A tyrosine on a β-strand lies at the heart of this binding site, on a universal stress protein from a Syntrophomonadaceae bacterium. Neighbouring strands and two helices, which carry both leucines and charged residues, complete the surface. The binder is a nanobody of 117 residues, numbered sequentially along its chain rather than by an antibody convention.

Target sequence: MLKKIMVAYDEHLGAVKALDLAIEIAKSVGGEIYIVSAYMTIDNPSRHAFLETLQAEAAERVLREGITVYTKLQAGGKVLGETLVRNAEDLLVDLVVIGTHNRGAIGKIMFGSVSDYVVRNVKCPVLIVK

Starting nanobody: QVQLQESGGGLVQPGGSLRLSCAASGSTISGYEMGWYRQAPGKQREPVAISTAGGSTAYAEPVKGRFTISRDNAQNKVYLQMNSLKPEDTAVYYCWLRDYNTPEPSWGQGTQVTVSS

All structures and binding effects described here are computed, not measured. In the starting model, the nanobody's CDR1 and CDR3 surround that tyrosine, Tyr70, while CDR2 and the framework lie along the target helix bearing Glu60 and Leu63. Each design is made from, and compared with, the best so far, called the working design.

The first replacement, Y100E, alters a CDR3 tyrosine that rests against the target's Lys72 and hydrogen-bonds to it through the backbone. Computed binding drops sharply, and no reliable pose emerges. Although glutamate could pair with lysine, it probably cannot replace the broad surface of the ring.

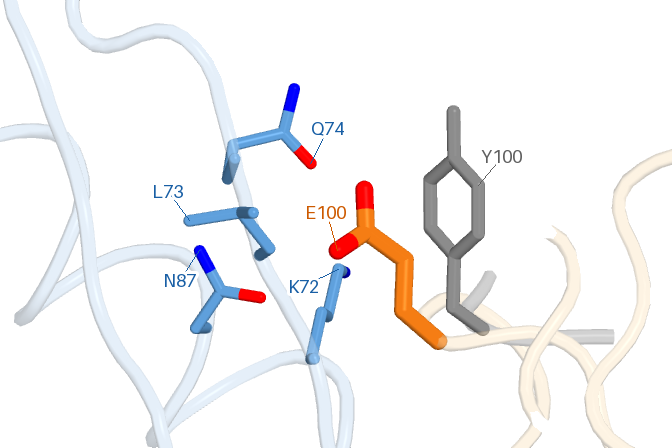
Y100E overlaid on the earlier pose near target Lys72 and Asn87, with the old side chain gray, the new one orange and target residues blue. The close-ups each come from a single predicted structure, whose polar contacts are dashed; the discussion ignores those that don't recur across predictions.

In E33S/T57E, the nanobody gives up CDR1 Glu33, which touches target Tyr70 and hydrogen-bonds to the side chain and backbone of Thr71, and CDR2 Thr57, which has no steady contact. The pair is expected to hurt greatly, and the binder's placement becomes uncertain. Serine may be too short to reach Thr71, but the two effects cannot be separated.

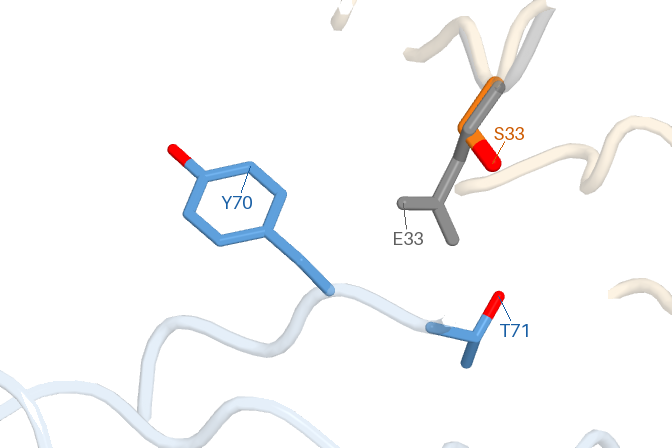
E33S superimposed on the earlier pose, beside target Tyr70 and Thr71.

T52I changes a CDR2 threonine that only grazes the target's Glu52 and Thr71. The design is a far poorer predicted binder, without a dependable pose. Such light contacts explain little, though the lost hydroxyl or added bulk could disturb the loop.

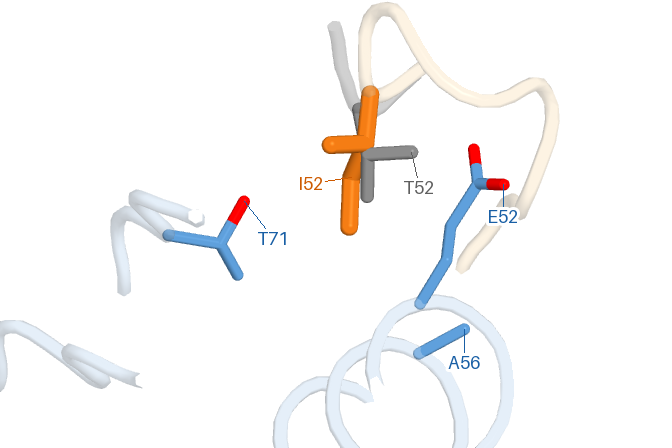
T52I laid onto the earlier pose near target Glu52, Ala56 and Thr71.

Pro105 of CDR3 lies against target Tyr70, and P105Y puts an aromatic ring in its place. This design is predicted to bind much more weakly, with no trustworthy arrangement of the complex. Proline plausibly supplies both a compact contact and a restraint on the loop's backbone.

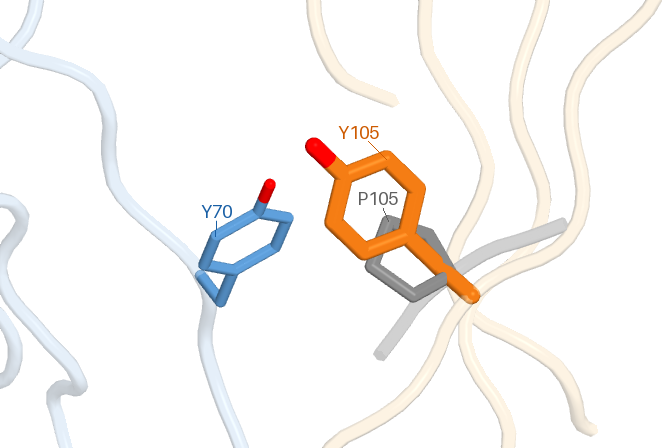
P105Y beside target Tyr70.

G55L/P105R replaces the same proline along with CDR2 Gly55, which brushes target Glu52. Computed binding falls steeply and the pose is unresolved. Either replacement could be responsible, since each removes a residue with unusual backbone preferences.

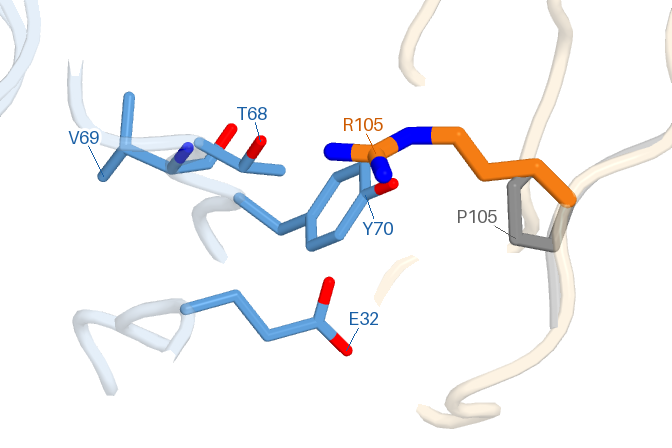
P105R overlaid on the earlier pose near target Glu32, Thr68 and Tyr70.

Another CDR3 proline, replaced in P103E, sits on the target's Leu91 and Leu92 and accepts a backbone hydrogen bond from Lys4. The change is expected to hurt badly, leaving no well-defined complex. A carboxylate probably suits the leucines poorly, and the loop may also lose rigidity.

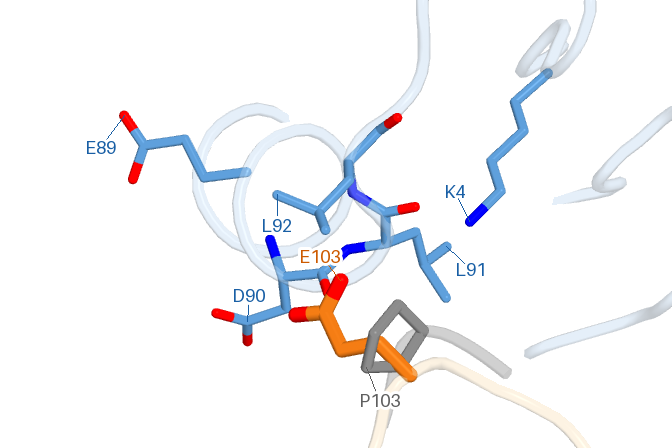
P103E set on the earlier pose among target Lys4, Asp90, Leu91 and Leu92.

G55I acts alone on the CDR2 glycine at the fringe of target Glu52. The design is a much poorer predicted binder and cannot be placed with confidence. That faint contact hardly explains the loss; the turn may need a conformation that bulky residues resist.

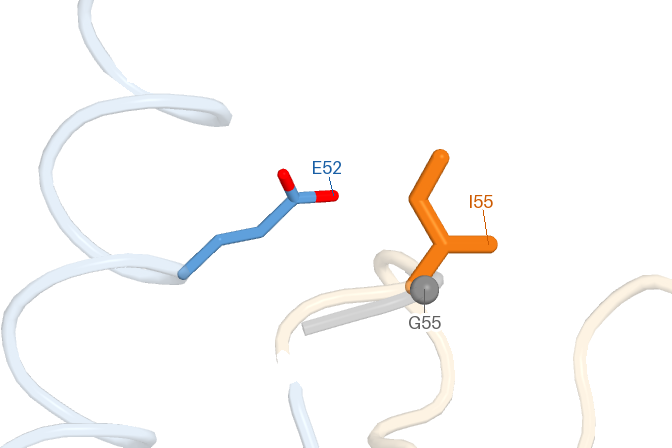
G55I next to target Glu52.

With W96M, methionine replaces the CDR3 tryptophan that presses on target Tyr70. Computed binding goes down a long way, and no convincing pose remains. A flexible chain, though hydrophobic, is probably an inadequate substitute for a flat ring here.

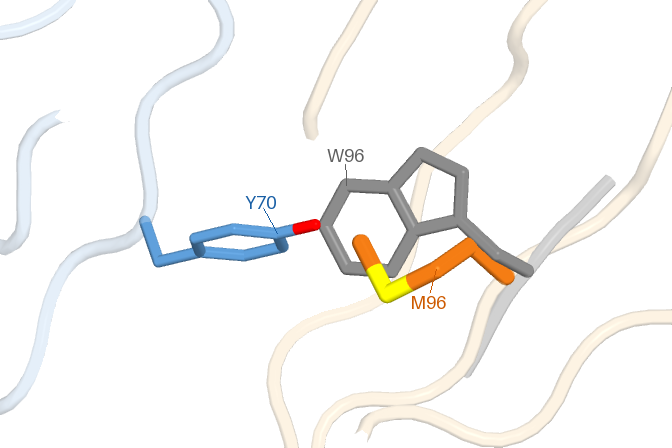
W96M beside target Tyr70.

R98Y removes a CDR3 arginine that runs along target Tyr70 and hydrogen-bonds to the backbone of Thr71. The design is predicted to bind far more weakly, in no settled orientation. A rigid ring may fit badly where arginine can bend.

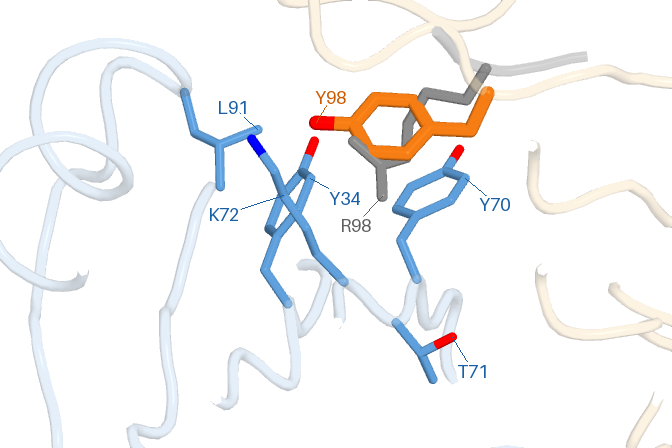
R98Y among target Tyr34, Tyr70, Thr71 and Lys72.

W96Y/R98L replaces both of these Tyr70 partners together. Computed binding is essentially unchanged, and the starting sequence remains the working design. The binder's Tyr96 still meets Tyr70, while Leu98 lacks the bond to Thr71 but contacts Tyr34, Tyr70 and Lys72. Elsewhere, binder Ile50 reaches target Val69, and binder Glu104 comes near the like-charged target Glu32. Wider nonpolar contact may offset the lost hydrogen bond, which appears dispensable in this combination.

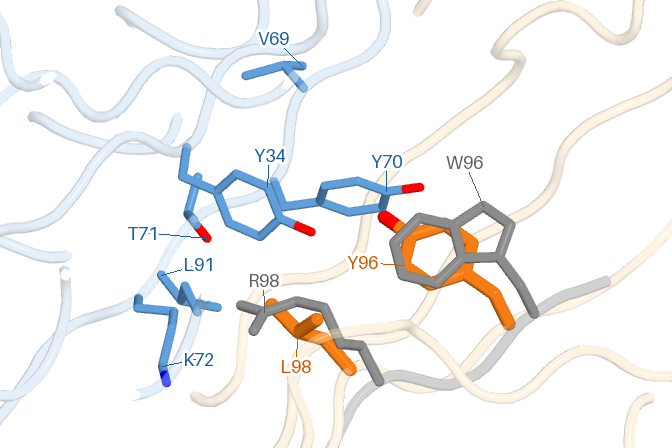
W96Y and R98L near target Tyr34, Tyr70, Thr71 and Lys72.

A58F/Y100S enlarges CDR2 Ala58, which nestles against the target's helical Ala59 and Glu60, and shrinks Tyr100, the partner of Lys72. The result is a poorer predicted binder that adopts a different pose. Phe58 now lies on target Tyr34, Tyr70, Lys72, Asn87 and Leu91, and Ser100 on Leu92. Crowding at the helix, loss of the tyrosine ring, or both could drive the move.

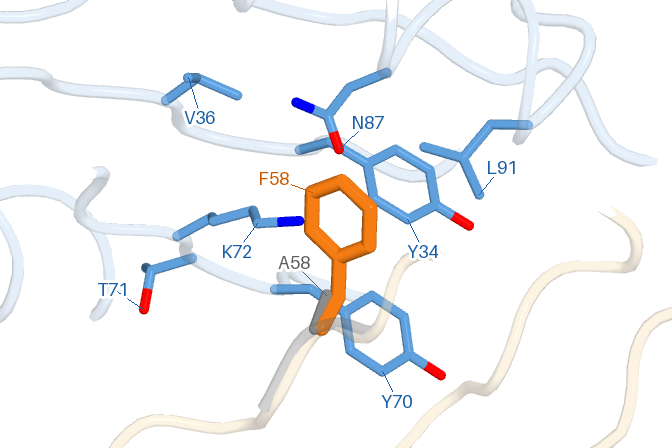
A58F near target Tyr34, Tyr70, Lys72 and Leu91, with the old binder laid onto the new pose.

A58L changes only that alanine facing target Ala59 and Glu60. It is expected to hurt severely, and the model offers no credible pose. As with phenylalanine, there is probably too little room against the helix.

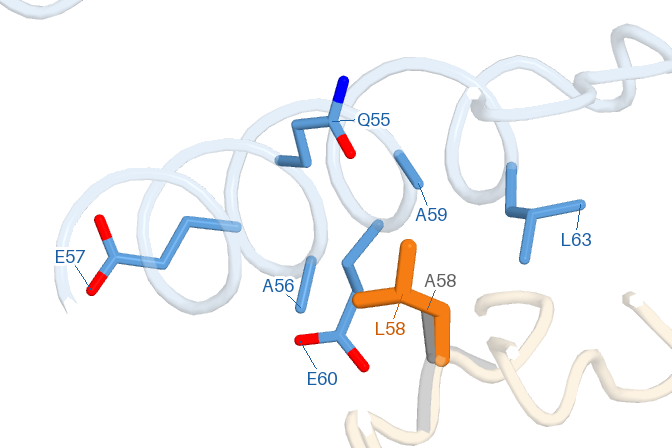
A58L superimposed on the earlier pose near target Ala56, Ala59, Glu60 and Leu63.

E33F/P103V replaces the binder's hydrogen-bonding partner for Thr71 and its proline on Leu91 and Leu92. Computed binding is far lower, with the docking left uncertain. Phenylalanine cannot make the glutamate's bonds and valine may loosen CDR3, but the pair does not reveal their shares.

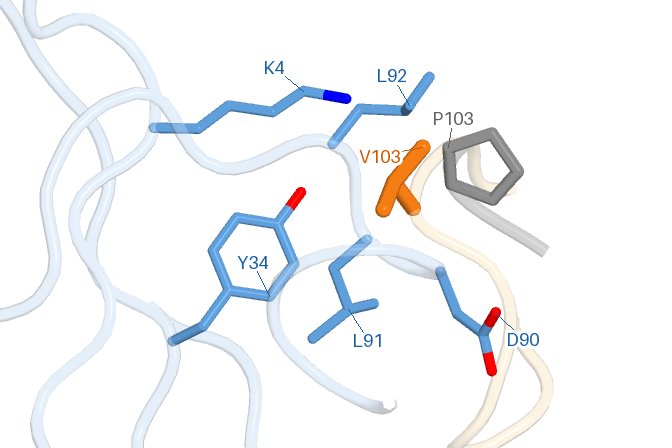
P103V overlaid on the earlier pose near target Lys4, Tyr34, Leu91 and Leu92.

S56R lengthens a CDR2 serine that only skims the target's Glu52 and Ala56. The design is predicted to bind more tightly and becomes the working design. Arg56 lies along Glu52, Thr53 and Ala56 and hydrogen-bonds to Thr53, while binder Pro103 gains a backbone bond to target Tyr34. The long side chain apparently reaches helix surface that serine cannot. Its charge may also suit Glu52, although no salt bridge is seen.

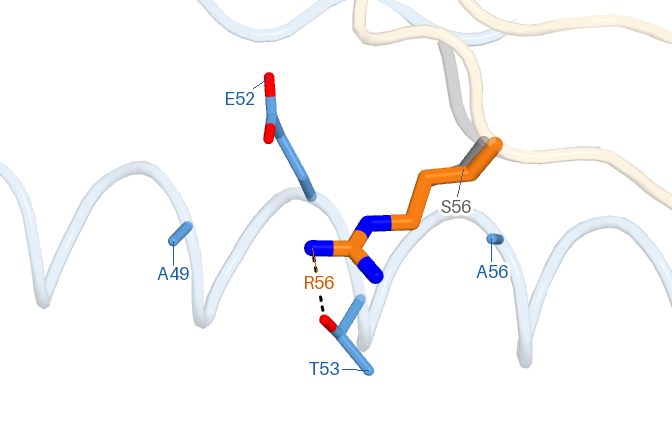
S56R beside target Ala49, Glu52, Thr53 and Ala56.

On this background, P105K exchanges the proline on target Tyr70 for lysine. Computed binding goes down. Lys105 keeps the Tyr70 contact, forms a salt bridge with target Glu32 and hydrogen-bonds to Tyr34, but binder Pro103 loses its own bond to Tyr34. The new polar contacts apparently do not repay the loss of proline's hold on the loop.

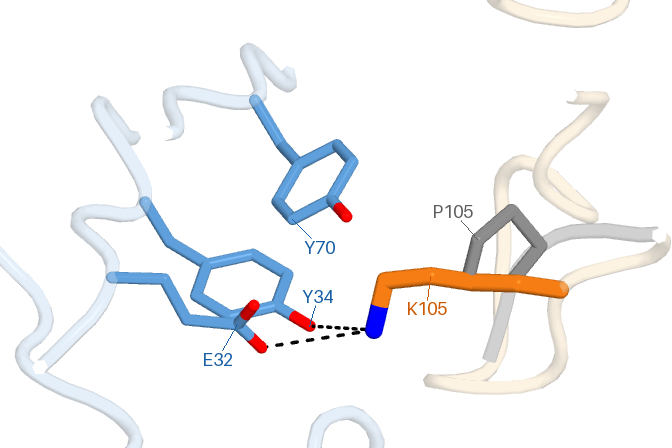
P105K among target Glu32, Tyr34 and Tyr70.

A53Q/T102S alters CDR2 Ala53, which has no lasting target contact, and CDR3 Thr102, which lightly touches target Leu91. This is a better predicted binder, and both replacements join S56R in the working design. Gln53 still has no steady partner and Ser102 remains marginal to Leu91, so the contacts neither explain the gain nor assign it to either replacement.

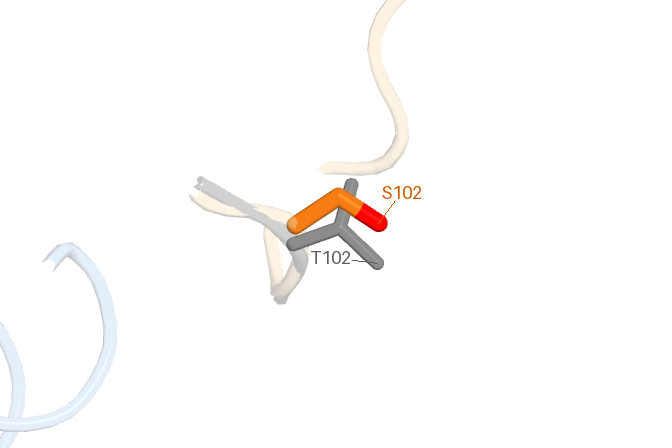
T102S, with no target residue close enough to be drawn.

P103V is now made alone, at a proline that covers target Leu91 and Leu92 and bonds through its backbone to Lys4 and Tyr34. The design is predicted to bind more weakly. Val103 retains Tyr34 and Leu92 but loses Lys4 and Leu91, suggesting that proline's shape matters beyond its nonpolar character.

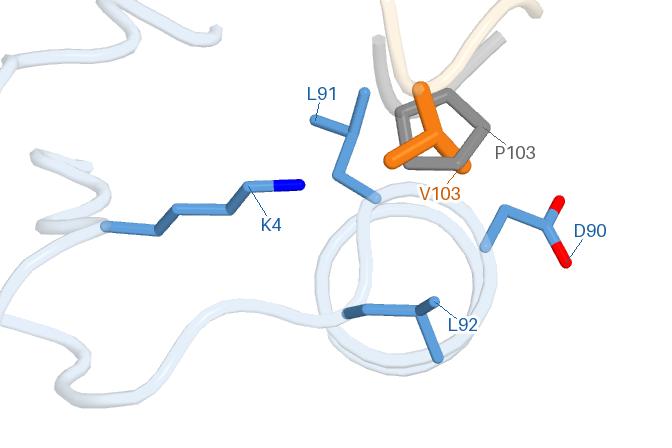
P103V near target Lys4, Asp90, Leu91 and Leu92.

G54I/R98H replaces a CDR2 glycine now at the edge of target Glu52, and the arginine that contacts Tyr34, Tyr70 and the Thr71 backbone. Computed binding goes down markedly. Ile54 leans on Glu52, and His98 touches Tyr70 and hydrogen-bonds to Tyr34 instead of Thr71. The binder's Gln53 gains a bond to the target's Leu73 backbone, while its Tyr100 bonds to the Thr71 backbone and meets Leu91. However, the backbone bonds from binder Tyr59 to target Glu60 and from binder Pro103 to target Tyr34 disappear. Either replacement may have shifted the loops into a less favorable fit.

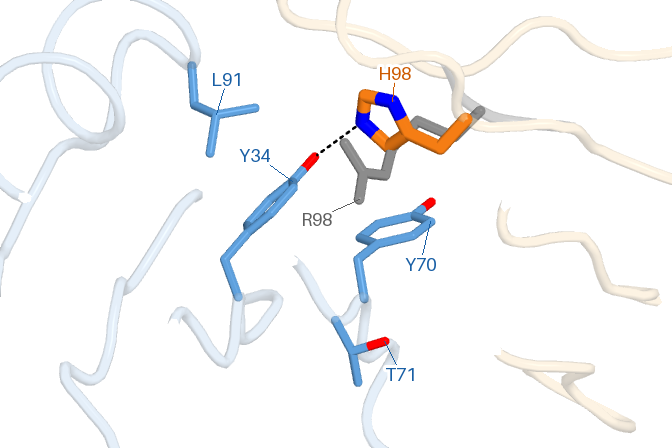
R98H among target Tyr34, Tyr70, Thr71 and Leu91.

The best design overall carries A53Q/S56R/T102S. It is a far better predicted binder than the starting nanobody, although its modelled interface is only moderately certain.

Final nanobody: QVQLQESGGGLVQPGGSLRLSCAASGSTISGYEMGWYRQAPGKQREPVAISTQGGRTAYAEPVKGRFTISRDNAQNKVYLQMNSLKPEDTAVYYCWLRDYNSPEPSWGQGTQVTVSS

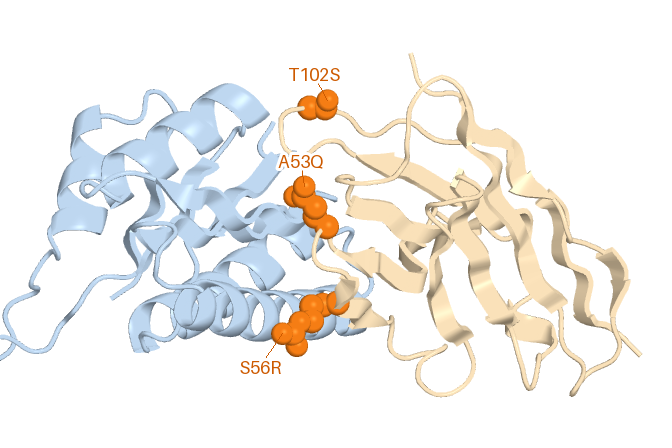
The final complex, with the target pale blue, the binder pale orange and side chains that differ from the start as orange spheres.

For this target, the predictions favor a binder that encloses Tyr70 and hydrogen-bonds to its strand. On the nanobody, this means an aromatic residue at 96, arginine at 98 (or leucine, when paired with Tyr96), and proline at 105. Glu33 engaging target Thr71 and Tyr100 on target Lys72 seem worth keeping, although Glu33 is only ever replaced in pairs. Proline is also preferred at 103, over target Leu91 and Leu92. Along the target helix, the predictions favor a long arginine at binder position 56 to reach Thr53, and a small residue at 58. The framework supplies further contacts that no design tests, with Pro47 on target Leu63 and salt bridges from binder Glu61 to target Arg64 and from binder Lys64 to target Glu60. Gln53 and Ser102 are favored as a pair, for reasons that remain unclear.

The changes to avoid, by the same predictions, are bulky hydrophobic residues at binder positions 52, 55 and 58, probably rings at 98, and replacement of either CDR3 proline, even when the substitute offers a new salt bridge.